The target is a caspase family p20 domain-containing protein from Helobdella robusta: SAYISETFKKLRFEVDIYEDLTTSELENVLLKYQRMDHSYYGAFVCCISSHGLYGDIVTKDGLIPILKITDFFSDSACPSLKKKPKMFFIQCCQKGC

The starting design is an 81-residue minibinder: QTKMILAILKPTEGNKDIAAALAERVKKYKGPGIKVEYDPEKNIIRVRLPDDEDDDDDDEDVETLLAIFLEAFKKLLKKLQ

Here is the predicted structure of the unmutated complex.
Amino acid sequence: SAYISETFKKLRFEVDIYEDLTTSELENVLLKYQRMDHSYYGAFVCCISSHGLYGDIVTKDGLIPILKITDFFSDSACPSLKKKPKMFFIQCCQKGC
Amino acid sequence: QTKMILAILKPTEGNKDIAAALAERVKKYKGPGIKVEYDPEKNIIRVRLPDDEDDDDDDEDVETLLAIFLEAFKKLLKKLQ
């Protein structure tokens, strides 16, 4: 993880890393970033690696839909990111469900 | 375990152009096990990356996700030069 963080920083990204969040904690992180003023930033990138189900991410204590996560940052939900690239890279295991 | 990496691209010389170029190439990217969806109404790009079912180490799962992203990103940067 330190290698990945340093690689993003070399590409001139600010990087925050969160691990083992509950659903509430994850939602609070999303709210924090949704409420930020992104006026001086050119993009938003979020990478998630977790176990998952069809369309959901498994948190420490439950599930959260992927669409709920990405909807925090739609042009309407986060105006300071309007017309800026918002990219979500999601790896979730969907074992024989 | 869930590991979430939030990356905010700082505006510097060239970074704005790189972000726009990356987004356009990601929307059109086709690779084995990679699914890209673009929602134009919300202006959101979602990329589903290959599942690493053979790996029980959570740190390796995160490294695999980011390695795939970084390789795509490095390839795009080379083409912009």

The site is built around the target's β-strands. The binder's first strand, K3 to L9, pairs with target E14 to Y18 on one side and G42 to S49 on the other. Its third strand follows target K86 to Q91, and its second helix covers a hydrophobic surface that includes target I4, F8, L11 and F89.

All structures and outcomes here are predictions, with no affinity measurements behind them. Each round mutates the baseline, the best design so far, and is compared with it.

## Round 1: I5L + L65Y

With I5L + L65Y, computed binding is about unchanged, so the starting design remains the baseline. Binder I5 rests against target I17 and shares a backbone hydrogen bond with C47, whereas leucine only grazes them. In the second helix, tyrosine gives up L65's contact with target F89 and finds no lasting replacement. These losses appear tolerable.

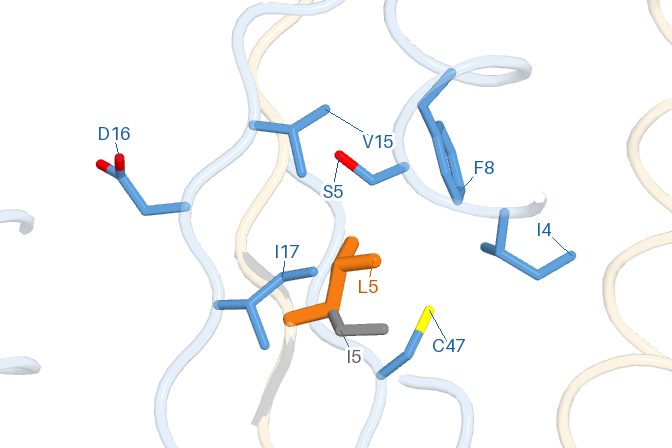
I5L, with the old side chain in gray, the new one in orange, and target residues including I17 and C47 in blue. Here and below, any dashes link polar atoms that lie close in one sampled model; the text follows the consensus of the predictions, so the two can differ.

## Round 2: L6K + N43W + R46H

L6K + N43W + R46H ranks worse and is dropped. Lysine keeps the backbone bond to target D16 and the contact with Y33, but trades Y18 and C46 for F44. Binder W43 lies along target K83 to P85, losing asparagine's contact with D75, and binder H46 leaves target L67 and T70 for I90. Placing a charge among hydrophobic residues is a plausible cost, though any of the three mutations could be responsible.

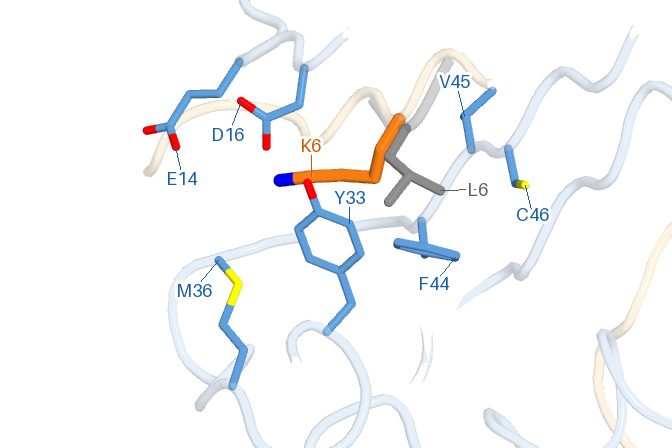
L6K among target D16, Y33, F44 and C46.

## Round 3: I8Y + F73Y

I8Y + F73Y ranks level with the baseline and is not kept. Binder Y8 retains target Y33 and Y41, loses F44 and gains a hydrogen bond to D16, perhaps an even trade of packing for a polar interaction. At binder position 73, either aromatic ring covers target L11 and F13.

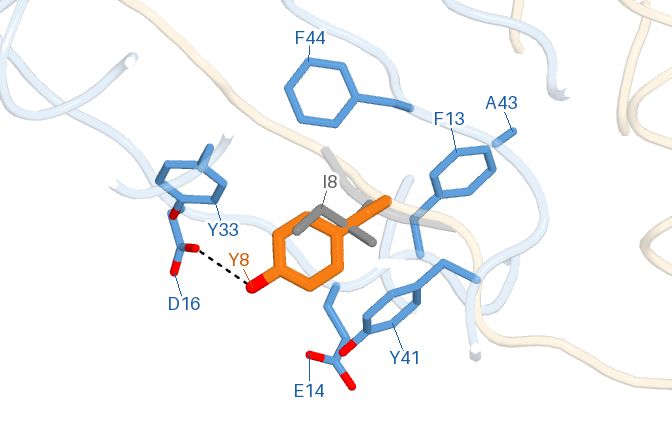
I8Y beside target E14, D16, Y33 and Y41.

## Round 4: Q1K + R48W

Q1K + R48W is computed to be neutral, and the baseline stands. Neither residue at binder position 1 engages the target firmly. Tryptophan settles against target I66 and I90, which arginine only brushes, so added hydrophobic contact does not guarantee a predicted gain.

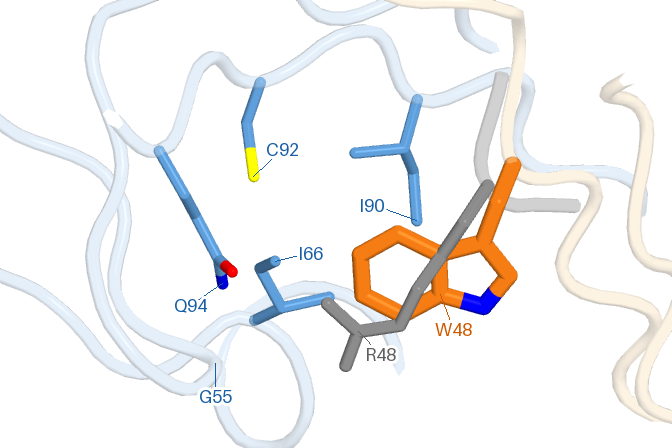
R48W near target G55, I66 and I90.

## Round 5: L65I

Computed binding holds steady with L65I, which is set aside. The side chain moves from target F89 to S49, and neighboring binder L66 loses target C47. Together with round 1, this suggests that the contact between position 65 and F89 is dispensable.

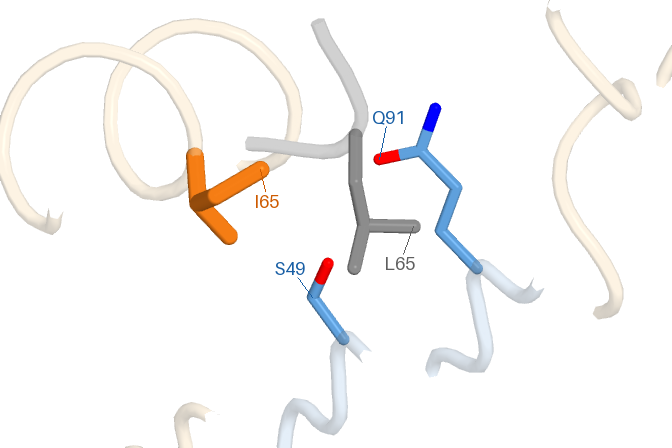
L65I near target S49 and Q91, with the old binder laid onto the new pose.

## Round 6: L6G + A23D + L77W

The L6G + A23D + L77W variant is less likely to bind, by the model, and is discarded. Glycine preserves the backbone bond to target D16 but has no side chain to replace leucine's packing against Y18, Y33 and C46. Binder D23 still meets target P85, while W77 loses leucine's contact with target L11. Glycine also tends to destabilize strands, making it a reasonable suspect, but its effect is not isolated.

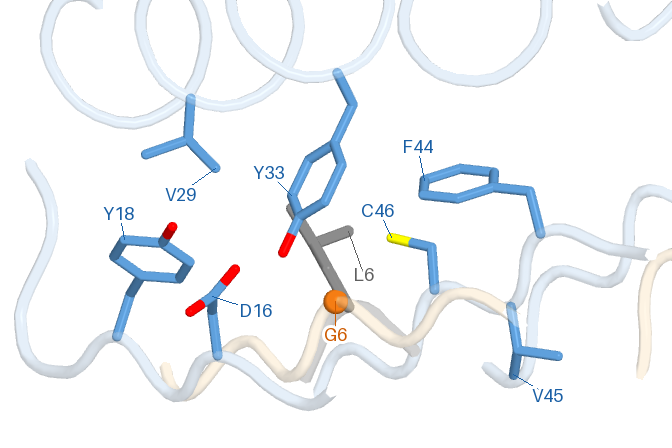
L6G among target Y18, Y33 and C46.

## Round 7: Q1N

Q1N leaves the ranking about where it was and is not adopted. Glutamine only skims target D20 and S49 to H51, and the shorter asparagine has no persistent partner, as might be expected at a loose chain end.

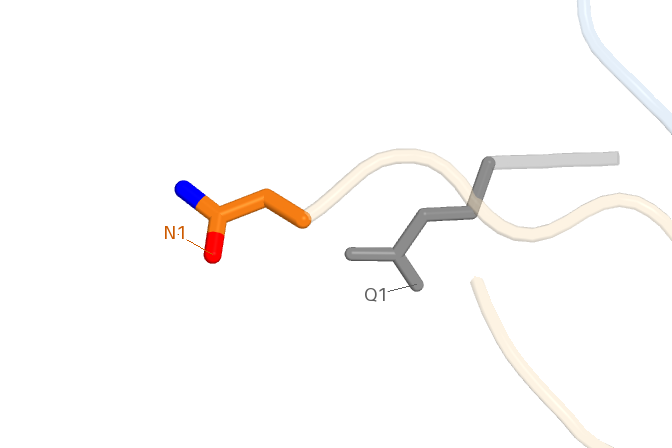
Q1N, with the old binder laid onto the new pose and no target residue close enough to draw.

## Round 8: A20V

A20V makes no clear difference to computed binding, so alanine stays. Valine reaches from the binder's first helix to make fuller contact with target P85, apparently too small an addition to matter.

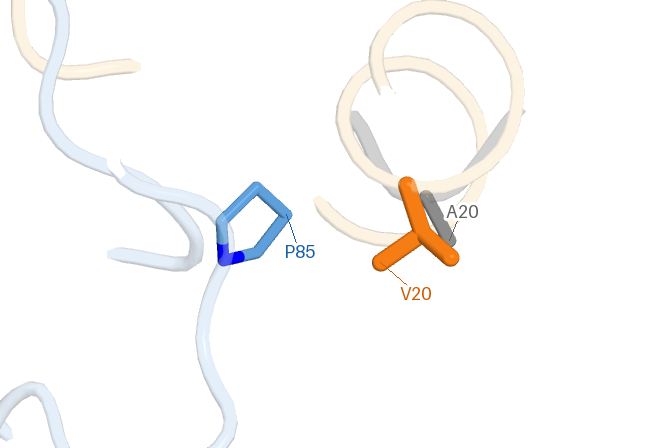
A20V beside target P85.

## Round 9: L6I + P50F

With L6I + P50F, computed binding goes up, and both mutations enter the baseline. Binder I6 keeps target D16 and Y33 while exchanging Y18 and C46 for F44. Lysine has the same partners in round 2, but isoleucine is uncharged and β-branched, which may better suit a strand in hydrophobic surroundings.

Binder F50 replaces proline's backbone hydrogen bond to target Q91 with packing against C92, and binder L49 gains a backbone bond to that same cysteine. Removing proline may let the strand pairing extend. Either mutation, or both, could account for the gain.

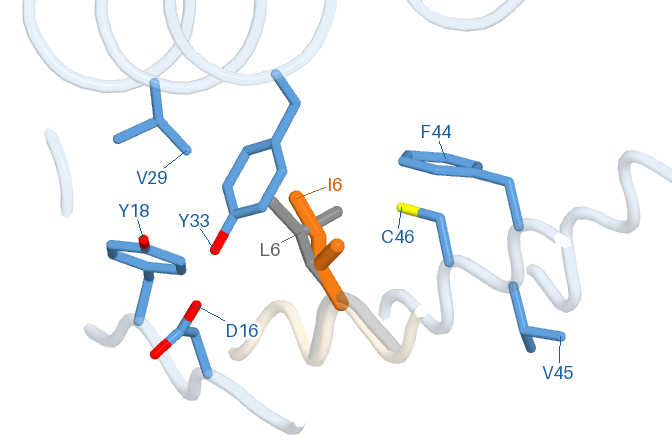
L6I among target Y18, Y33, F44 and C46.

## Round 10: M4Q + A7L + D61G

M4Q + A7L + D61G is computed to be unfavorable and is not kept. Binder M4 fills a hydrophobic pocket formed by target Y18, L26, V29, C46 and I48. Polar glutamine sits instead by D20, L21 and S50. Binder position 7 leaves target F8 and F13 for I17, and its backbone partner changes from V45 to C47. Position 61 remains at the fringe of target Q91.

The pose shifts, with the first strand slipping about two residues along the target. Loss of the methionine anchor or crowding by leucine could drive this.

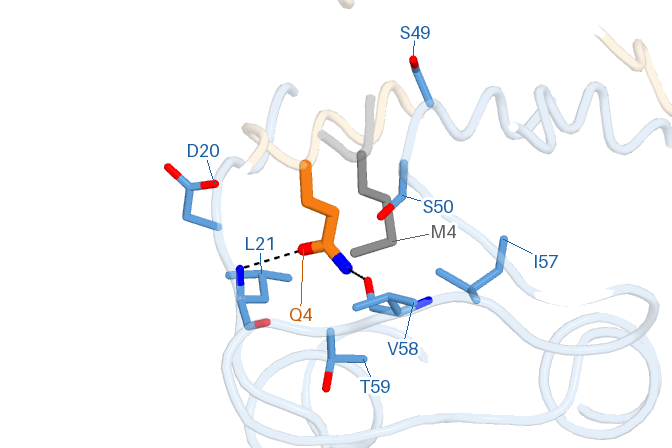
M4Q near target D20, L21 and S50, with the old binder laid onto the new pose.

## Round 11: M4K + L9F

Computed binding goes down with M4K + L9F, and the baseline is retained. Lysine also vacates the methionine pocket, pairing with target D20 and lying against S50, V58 and T59. Binder F9 pairs with target V45 in place of G42 and A43, and packs among F8, F13, V15 and C47. Both variants with a polar residue at position 4 thus alter the strand pairing, which suggests that M4 helps hold the register.

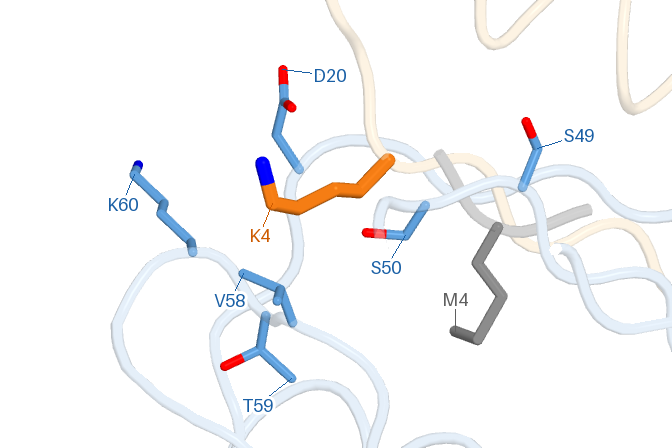
M4K near target D20, S50, V58 and T59, with the old binder laid onto the new pose.

## Round 12: V62M

V62M ranks better and joins the baseline. In the binder's second helix, valine touches target S49 and Q91, while methionine extends along F89, I90 and Q91. As the only mutation, it earns the credit, probably because its longer, flexible side chain reaches hydrophobic surface that valine cannot.

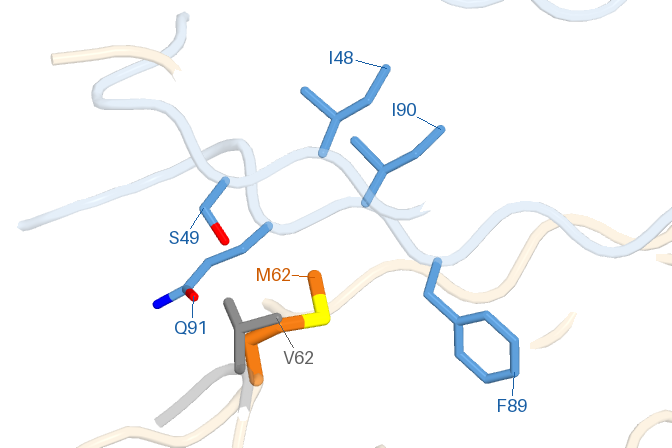
V62M beside target S49, F89, I90 and Q91.

## Round 13: I8R + L9F + L49V

By the model, I8R + L9F + L49V is more likely to bind, and it becomes the baseline. Binder R8 keeps isoleucine's contacts with target Y41 and F44, trades M36 for Y33, and adds a salt bridge to E14 and a hydrogen bond to H38. Arginine seems suited to this mixed site, with a stem that can lie on aromatic rings and a tip that reaches polar partners.

Binder F9 preserves leucine's backbone bonds to target G42 and A43, so phenylalanine need not cause the displacement seen in round 11. Binder V49 keeps target I90 and Q91 and adds a backbone bond to C92. The individual contributions remain unresolved.

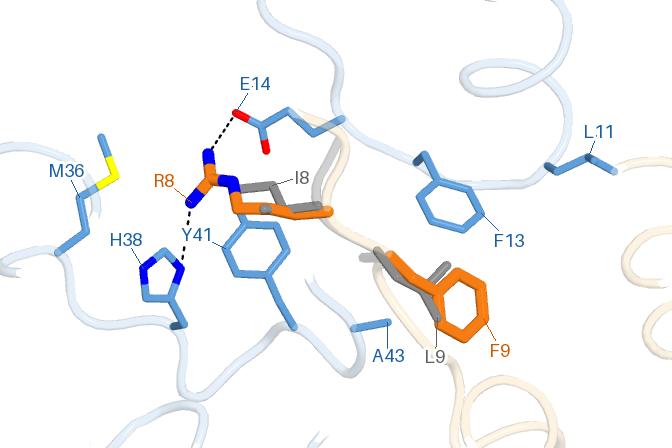
I8R + L9F among target F13, E14, H38, Y41 and A43.

## Round 14: F69L

F69L is neutral for computed binding and is not carried forward. Leucine meets target F89 just as phenylalanine does, so this contact does not seem to require an aromatic ring.

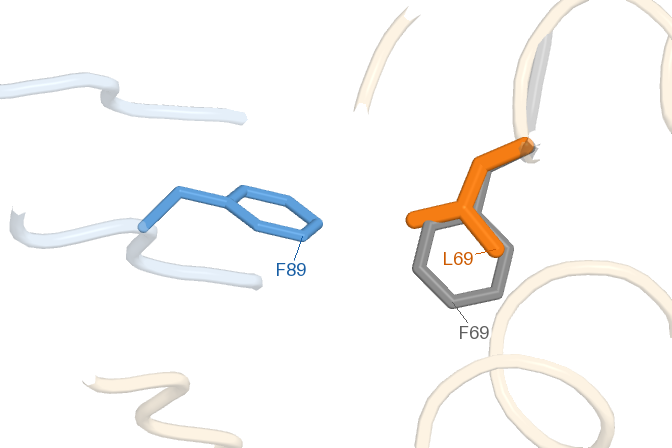
F69L beside target F89.

## Round 15: T2L + K42V

T2L + K42V ranks about even, leaving the baseline in place. Leucine loses threonine's hydrogen bonds to target S50 and V58 but rests against S50 and T59. Valine removes binder K42's salt bridge to target D71. The backbone bonds to target D20 and D75 survive and may matter more than these loop side chains.

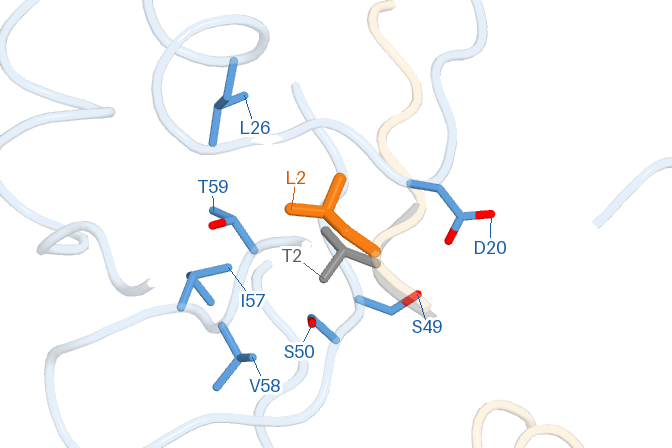
T2L near target D20, S50, V58 and T59.

## Round 16: R46H + E63W

R46H + E63W is computed to be about as likely to bind as the baseline, which stays. Histidine swaps target L67 and T70 for I66. Tryptophan gives up glutamate's hydrogen bond to target S1 and spreads over S1, I4 and S49. Tolerance of R46H here hints that the other mutations cause the decline in round 2, although the background differs.

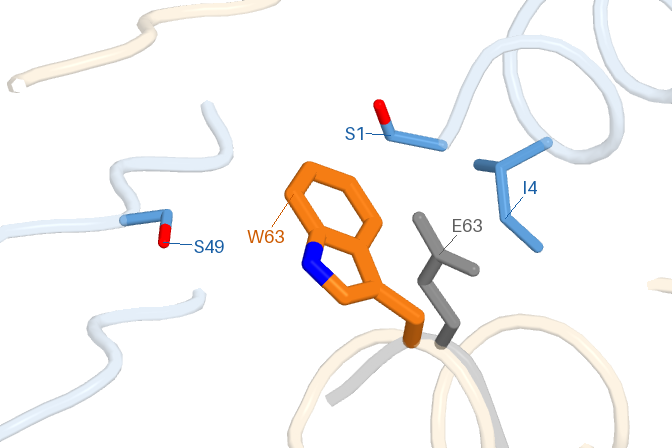
E63W beside target S1, I4 and S49.

## The final design and what the target favors

The best design comes from round 13. It carries L6I + I8R + L9F + L49V + P50F + V62M, ranks far better than the start and has a confidently predicted interface.

Its sequence is: QTKMIIARFKPTEGNKDIAAALAERVKKYKGPGIKVEYDPEKNIIRVRVFDDEDDDDDDEDMETLLAIFLEAFKKLLKKLQ

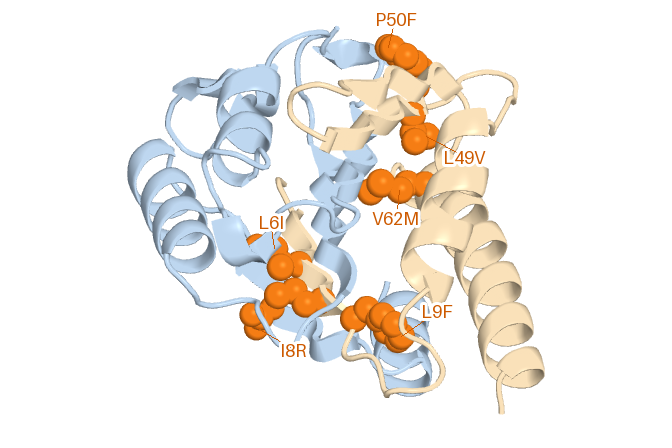
The final complex, with the target in pale blue, the binder in pale orange, and side chains that differ from the start as orange spheres.

The predictions favor a binder whose first strand stays in register between the target's strands, and whose third strand pairs with target K86 through C92. On the first strand, they favor methionine at position 4 for the pocket around target L26 and I48, a branched hydrophobic residue at 6, and a small one at 7. Arginine at 8, facing target E14 and H38, is favored together with phenylalanine at 9 and valine at 49. Phenylalanine at 50 arrives with a gain but has no steady target contact in the final model. These preferences all come from combined mutations.

The clearest single preference is methionine at binder position 62, against target F89 and Q91. Hydrophobic L66, L70, F73 and L77 on the same helix cover the target surface from I4 to F13, while binder positions 1, 2, 20, 42, 48, 63, 65 and 69 tolerate the substitutions tried. The predictions argue against polar or charged residues at position 4, lysine or glycine at 6, and combinations that push the first strand out of register.